# Editing a nanobody against an HTH cro/C1-type domain-containing protein

The target, an HTH cro/C1-type domain-containing protein from Gammaproteobacteria: MEALTGGRLTLGETIQAIRQCDEIKQSDFAKKLGVSKSYLCDLEKNRKEVSLKKAVEFAKILEYSEEFFVQLALEDMFERQGLHFELKVSKAA

The starting binder, a nanobody (VHH): QVQLVESGGGLVQAGGSLRLSCAASGFTFVVWRMEWYRQAPGKEREGLAGIFSNGHGTRYADSVKGRFTISRDNAKNTVYLQMNSLKPEDTAVYYCNVIILEKKGPPSSYWGQGTQVTVSA

Predicted starting complex, target first:
């Protein structure tokens, strides 16, 4: 991972992109996710660390892969510590 | 299907300028971050510039800051890299890239074929 932005999507960037692709207002999307507008704004700007439970909840609401939302949240946590790991996440049977 | 097609490369003298284009299709262009990379022979691919989706922000590698400018034209689904004050060290194949998350799928990274830039002394 050598890109200027790391060559990967952050969870916040991904959530913002999903919202913008569907052309949904931030206030309405916050309501859909069950969070405040200010929380969503911080999340999309990568100013909010998202718990793994929240990442799963967001993935379920948005109908995206839970494994990949958890993977993004974990990679974001590692990045905040200055660690650059590529992770693979699978659900237990 | 996602396609990225780079153009505008060529041979140029040191100190010169080139403008690269990346024509994009098959995805909602305005939403996704676009990036430029390059790879010189025998070297690792390096990220140069990124332009965030929908009206926010650019980022540049230190090696090109002040000399290269990334821009996008959402009406034409095209990303540009304006390269000024070119040096022989800038000789490389230049690629554009997008990472897209599709519903219920893993993220997918898409690359263009690349365009050669050669800077002679």
């Amino acid at each position: 991972m050598e890109a200027l932005t790391g060559g990967r999507l952050t969870l916040g960037e991904t959530i913002q992109a999903i919202r913008q692709c569907d052309e949904i207002k931030q206030s309405d999307f916050a309501k859909k996710l069950g969070v405040s507008k200010s929380y969503l704004c911080d999340l999309e700007k990568n100013r909010k660390e998202v718990s793994l439970k929240k990442a799963v909840e967001f993935a379920k609401i948005l109908e995206y892969s839970e494994e990949f939302f958890v993977q993004l949240a974990l990679e974001d946590m590692f990045e905040r510590q200055g660690l650059h790991f590529e992770l693979k996440v699978s659900k237990a049977a | 299907q996602v396609q990225l097609v780079e153009s505008g490369g060529g041979l140029v003298q040191a100190g010169g300028s080139l403008r690269l284009s990346c024509a994009a299709s098959g995805f909602t262009f305005v939403v996704w971050r676009m990036e430029w990379y390059r790879q010189a022979p025998g070297k690792e691919r390096e990220g140069l510039a990124g332009i965030f989706s929908n009206g926010h922000g650019t980022r540049y590698a230190d090696s090109v800051k002040g000399r290269f400018t990334i821009s996008r034209d959402n009406a034409k689904n095209t990303v540009y890299l304006q390269m000024n004050s070119l040096k022989p060290e800038d000789t490389a194949v230049y690629y554009c890239n997008v990472i897209i998350l599709e519903k219920k799928g893993p993220p997918s990274s898409y690359w263009g074929q690349g365009t050669q830039v050669t800077v002679s002394a």

The site combined the target's N-terminal loop, around Gly7, Arg8 and Leu9, with the helix bearing Glu13 to Cys21 and a patch formed by Glu63, Tyr64 and Phe68. At the start, the binder's CDR1 lay against that helix, its Arg33 forming a salt bridge with target Glu13, while CDR3 reached from the loop to the patch. Numbering is sequential along each chain and follows no antibody scheme. All structures and outcomes here were predicted by computation and judged at the interface, not measured.

1. L101F, in CDR3, left the modelled interaction about as strong as in the starting design. Leucine had packed against target Thr14, Ile18 and Tyr64. The larger ring lost Ile18 but also reached Leu9, Phe68, Phe69 and Leu72. This mostly hydrophobic surface seemed to accept either side chain, with no benefit from the wider reach, and the starting design remained the running best.

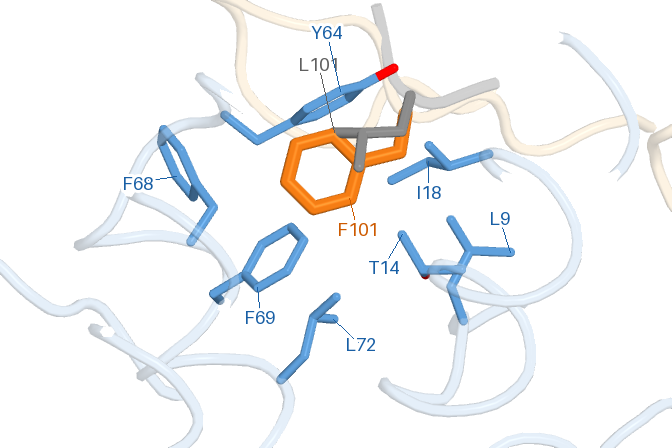
L101F, with the old side chain in gray, the new one in orange and target residues, including Thr14, Tyr64 and Phe68, in blue. Dashes in these pictures mark polar contacts in a single prediction; the text follows the consensus of the predictions, so the two can differ.

2. L101M, K103Y and P106Y, all in CDR3, had a neutral predicted effect and were not kept. Met101 retained leucine's partners and added target Leu9 and Ala17. Tyr106 packed against target Tyr64 and Phe68 and hydrogen-bonded to the Ser65 backbone, where proline had made no lasting contact. Tyr103, however, rested on target Cys21, giving up lysine's salt bridge with Glu63 and its packing on Tyr64. Gains and losses may have cancelled.

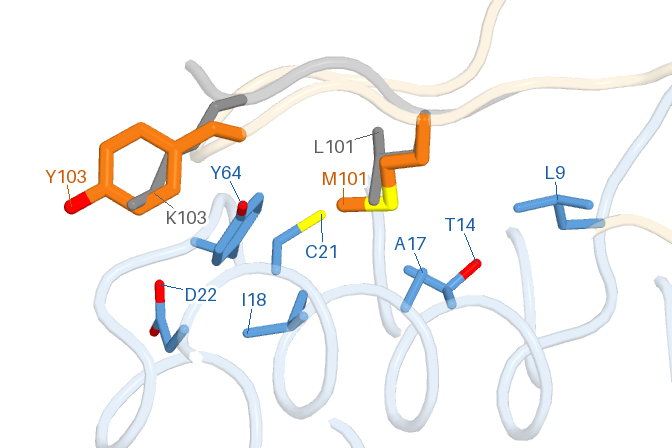
L101M and K103Y near target Thr14, Cys21 and Tyr64, with the old binder laid onto the new pose.

3. With F52Y, in CDR2, the modelled interaction was essentially unchanged. Both rings only grazed target Glu13, so the added hydroxyl apparently found no useful partner. Phe52 stayed.

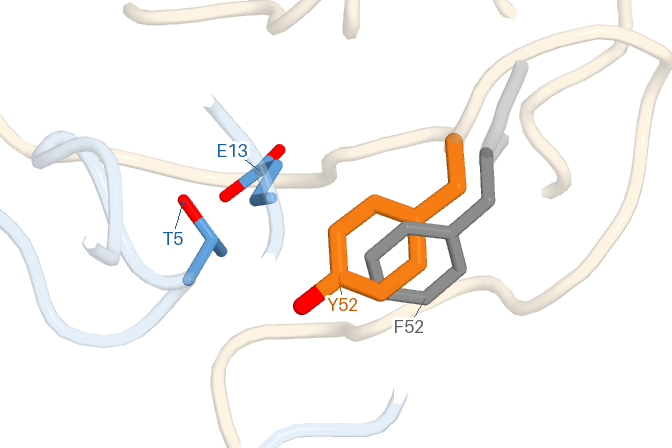
F52Y beside target Thr5 and Glu13.

4. The framework edit L48I made no appreciable difference to the prediction and was set aside. Leucine had only brushed target Leu4, and isoleucine made no consistent contact, suggesting that little was at stake in this swap.

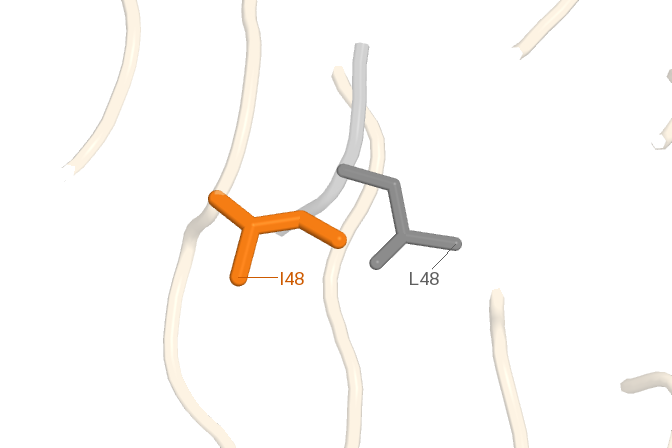
L48I, with no target residue close enough to be drawn.

5. V31E in CDR1, G47D in the framework and P106I in CDR3 together weakened the modelled interaction. Val31 had packed against target Ala17, Gln20 and Cys21, whereas Gly47 had skimmed Leu4 and Pro106 had no regular partner. The variant could not be placed reliably, so its contacts were unknown. A charge against that uncharged stretch of helix may have been costly, but no edit was isolated.

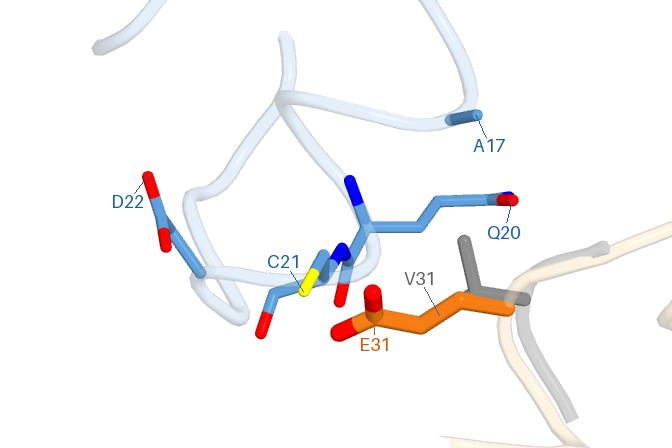
V31E near target Ala17, Gln20, Cys21 and Asp22, laid onto the earlier design's pose.

6. For V31L, P106V and P107L, the predicted effect was negative. No dependable pose showed what became of the Val31 packing, or of the contact between CDR3 Pro107 and target Phe68. All the new side chains were hydrophobic, so shape was a likelier problem than polarity. Proline also restricts the backbone, and removing two may have loosened CDR3.

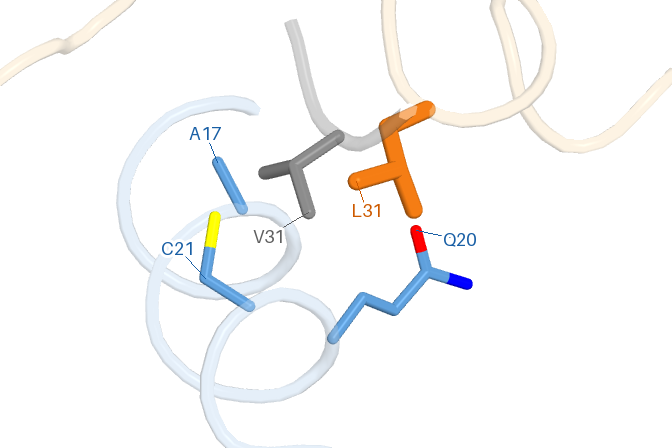
V31L beside target Ala17, Gln20 and Cys21.

7. Combining V31L, L48M and F52W gave a weaker modelled interaction, with an uncertain binding geometry. Of the original residues, only Val31 had been well packed against the target. Leucine may have been too long for that spot, although the bulky Trp52 or the framework change could also have been responsible.

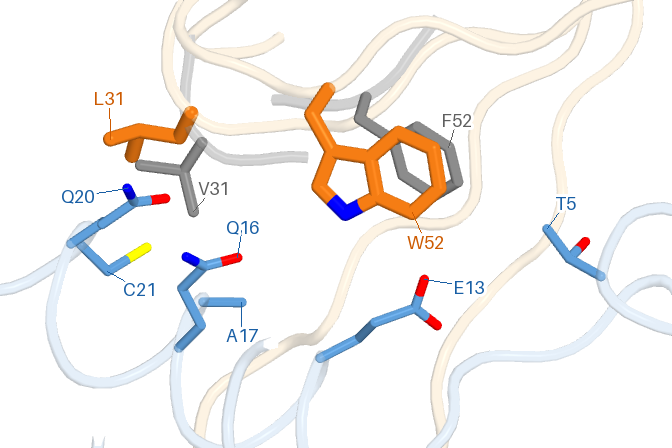
V31L and F52W with target Glu13, Ala17, Gln20 and Cys21.

8. E46H in the framework, with I99D and P106I in CDR3, had a negative predicted effect. Of the three, only Ile99 had held a steady contact, lying against target Gly7, Arg8 and Leu9. Aspartate would offer less nonpolar surface there and is costly to remove from water. Without a trustworthy pose, this remained an inference.

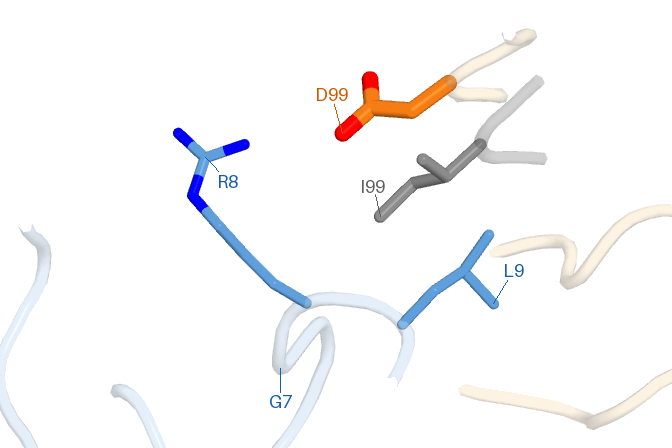
I99D beside target Gly7, Arg8 and Leu9.

9. V31I, L101F and P106T made the modelled interaction weaker and left the pose unresolved. L101F had been neutral alone, which pointed to the other edits or to the combination. Every variant that replaced Val31 had lost ground, but so had every one with a beta-branched residue at binder position 106, so the two explanations stayed entangled. The starting design was still the running best.

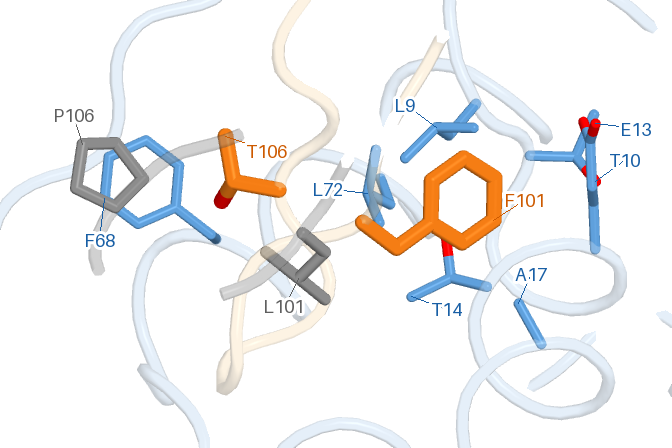
L101F and P106T near target Leu9, Thr14 and Phe68, laid onto the earlier design's pose.

10. K104G, in CDR3, strengthened the modelled interaction, and this variant became the running best. Lysine had packed against target Glu63, whereas glycine formed a backbone-to-backbone hydrogen bond with it. Glycine can adopt conformations that other residues resist, which probably let the main chains meet. The pose shifted as well. Binder Val30 gained target Ile18 and Cys21, and binder Trp32 traded Ala17 for Leu9, while Val31 lost target Gln20 and Arg33 lost its hydrogen bond to the target's Arg8 backbone. One edit in CDR3 had thus rearranged the contacts of CDR1.

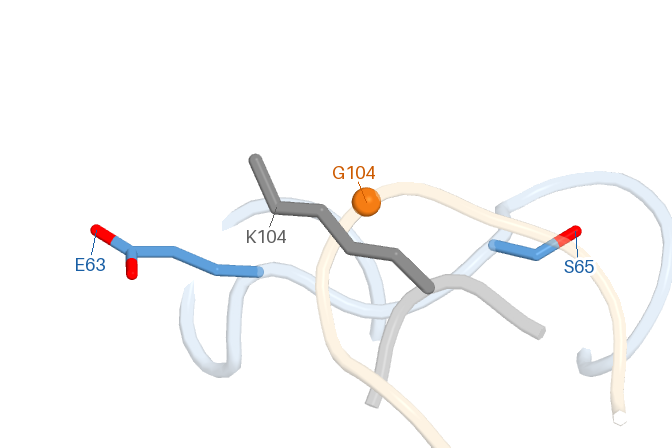
K104G beside target Glu63 and Ser65.

11. G47T in the framework, N54K in CDR2 and L101W in CDR3 had a strongly negative predicted effect against the new running best. In that design, Leu101 lay against target Tyr64 and Phe68, while Gly47 and Asn54 made only glancing contacts. Tryptophan may have been too large where phenylalanine had earlier fitted, but there was no reliable pose to check, and the other edits could have contributed.

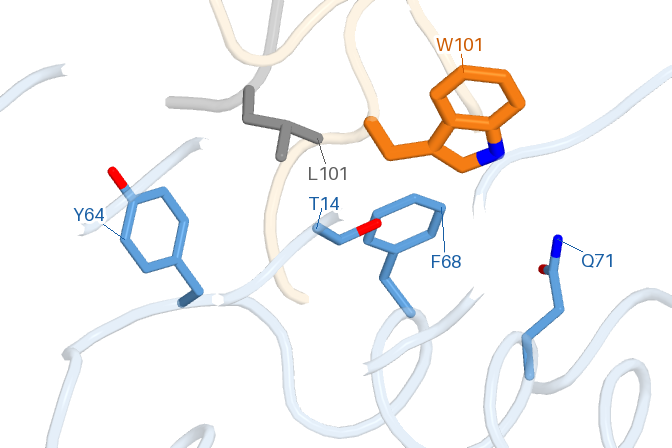
L101W near target Thr14, Tyr64, Phe68 and Gln71, laid onto the earlier design's pose.

12. With F52Y and the CDR3 edits L101D and E102D, the modelled interaction became far weaker. No credible arrangement of the complex emerged. The likeliest cause was Asp101, which put a charge where leucine had met the target's aromatic rings; Glu102 had merely brushed target Tyr64. F52Y could not be cleared by its earlier neutral result, because Phe52 had since come to rest on target Gly7, Arg8 and Leu9.

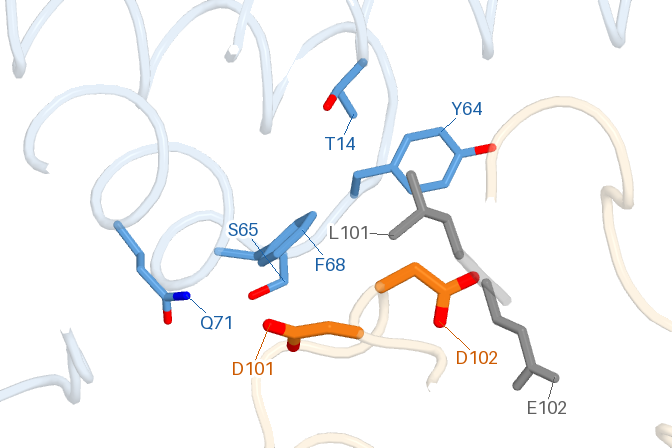
L101D and E102D near target Tyr64, Ser65 and Phe68, laid onto the earlier design's pose.

13. L48I, F52D and P107L were negative in their predicted effect, and the binder took up a different pose. Asp52 kept none of phenylalanine's packing on the target's N-terminal loop. Leu107 held target Phe68 and added Leu9, and Ile48 grazed Leu4 as leucine had. Losing the ring at binder position 52 plausibly outweighed the added contact.

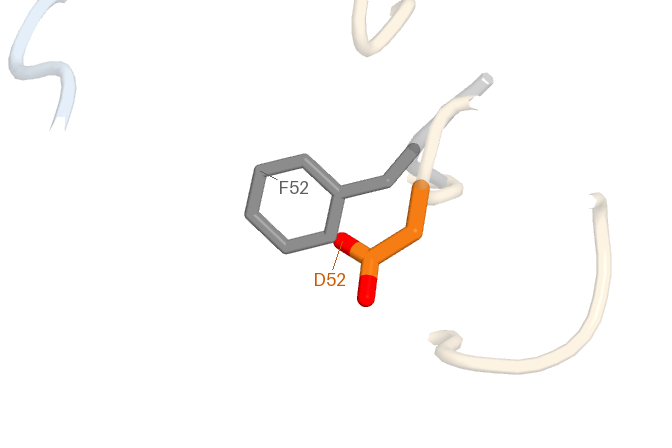
F52D, with the old binder laid onto the new pose and no target residue close enough to be drawn.

14. G50R and S53N in CDR2, together with K103I in CDR3, greatly weakened the modelled interaction. The variant's placement was uncertain, leaving only the old contacts as clues. Gly50 had lightly touched target Thr5, where arginine might not fit, and Ser53 had skimmed Leu9 and Ala17. Isoleucine could not reproduce the Lys103 salt bridge with target Glu63, although variant 2 had lost that bridge at no net cost.

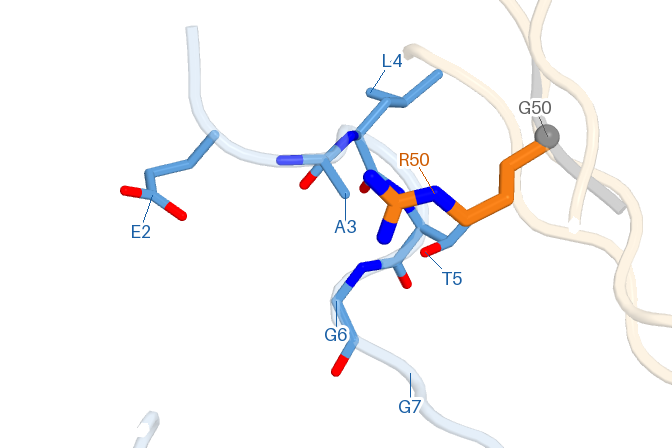
G50R near target Glu2 through Gly7, laid onto the earlier design's pose.

15. For P107R alone, the predicted effect was large and negative. Proline had packed against target Phe68, and the arginine variant found no well-defined pose. A long, charged side chain probably suited this hydrophobic spot poorly, and CDR3 may also have missed proline's rigidity. Leucine had kept the Phe68 contact in variant 13, though neither variant carrying it had matched its running best.

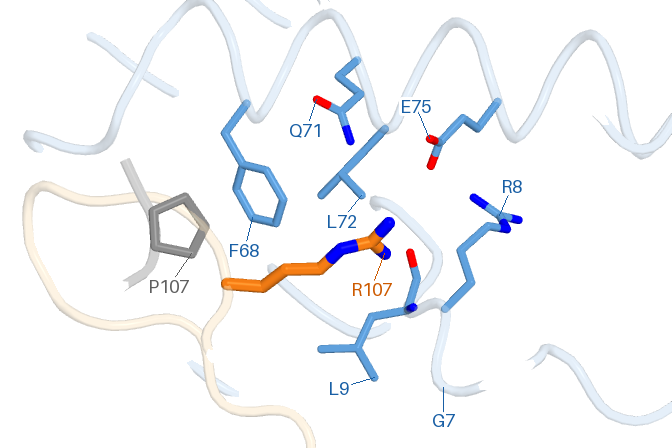
P107R among target Leu9, Phe68, Gln71, Leu72 and Glu75.

16. T28A in CDR1, G47K in the framework and L101I in CDR3 left the modelled interaction weaker. Thr28 and Gly47 had made marginal contact with target Cys21 and Leu4, respectively, and Leu101 had packed against Tyr64 and Phe68. With the new pose in doubt, the contacts did not explain the result. As in variants 5 and 11, adding a side chain at binder position 47 was one possible cause. The K104G design remained the running best.

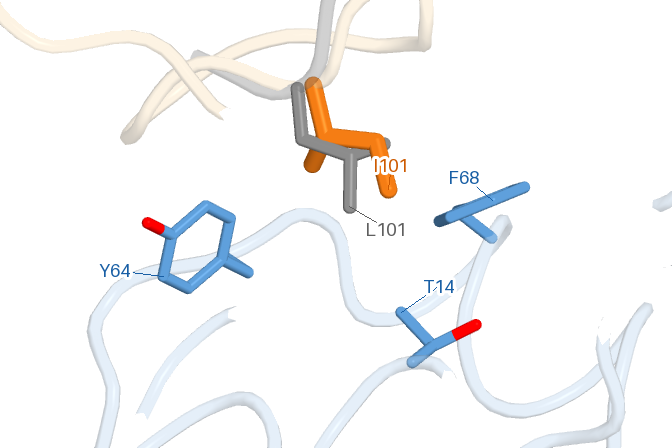
L101I beside target Thr14, Tyr64 and Phe68.

17. V30R in CDR1, G50S in CDR2 and G105K in CDR3 made the modelled interaction far stronger, and all three were kept. Val30 had packed against target Ala17, Ile18 and Cys21. Arg30 instead hydrogen-bonded to the backbone of Gln20 and Cys21 and formed a salt bridge with Glu23. Arginine suits such a helix end, where backbone carbonyls are exposed beside an acidic residue. Ser50 only brushed target Leu4 and Thr5, and Lys105 grazed Phe68 where glycine had grazed Ser65. As the pose shifted, binder Thr28 gained target Cys21, and Val31 gained Ala17 and Gln20. Binder Trp32 lost its hydrogen bond to target Thr14 and its packing on Phe68, and Phe52 lost Gly7. The contacts made Arg30 the most plausible contributor, but no variant separated the three edits.

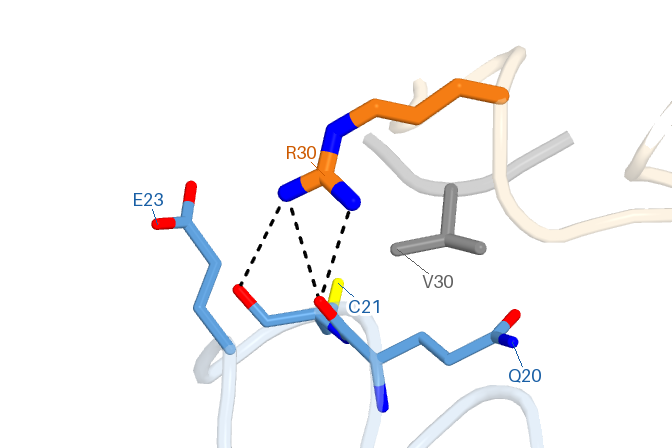
V30R with target Gln20, Cys21 and Glu23, the old binder laid onto the new pose.

The best design overall was variant 17, carrying V30R, G50S, K104G and G105K. Its interface was predicted with confidence, and its modelled interaction was far stronger than that of the starting design.

Its sequence: QVQLVESGGGLVQAGGSLRLSCAASGFTFRVWRMEWYRQAPGKEREGLASIFSNGHGTRYADSVKGRFTISRDNAKNTVYLQMNSLKPEDTAVYYCNVIILEKGKPPSSYWGQGTQVTVSA

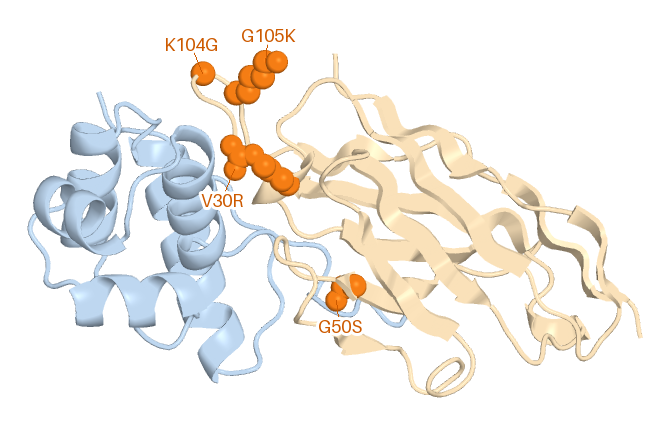
The whole final complex, with the target in pale blue, the binder in pale orange and side chains that differ from the start as orange spheres.

Along the target's Glu13 to Cys21 helix, the predictions favored hydrophobic packing flanked by positive charges. Binder Arg30 met the helix end and Glu23, binder Arg33 paired with Glu13, and between them the compact Val31 and aromatic Trp32 covered the surface around target Ala17. The target's N-terminal loop took nonpolar packing from Ile99 and hydrogen bonds to its Thr5 from Arg33 and Glu35, while the backbone of binder Gly47 bonded to that of target Glu2.

At the target's Tyr64 and Phe68, the predictions favored a hydrophobic side chain at binder position 101, with leucine sufficient, and proline at 107. Beside target Glu63, Lys103 supplied a salt bridge and Gly104 a backbone hydrogen bond, K104G being the only edit with a positive predicted effect in isolation. The clearest thing to avoid was arginine at binder position 107. On the less direct evidence of combined edits, the predictions also disfavored acidic residues at 52, 99 and 101, very large ones at 50 and 101, and replacement of Val31 or Gly47.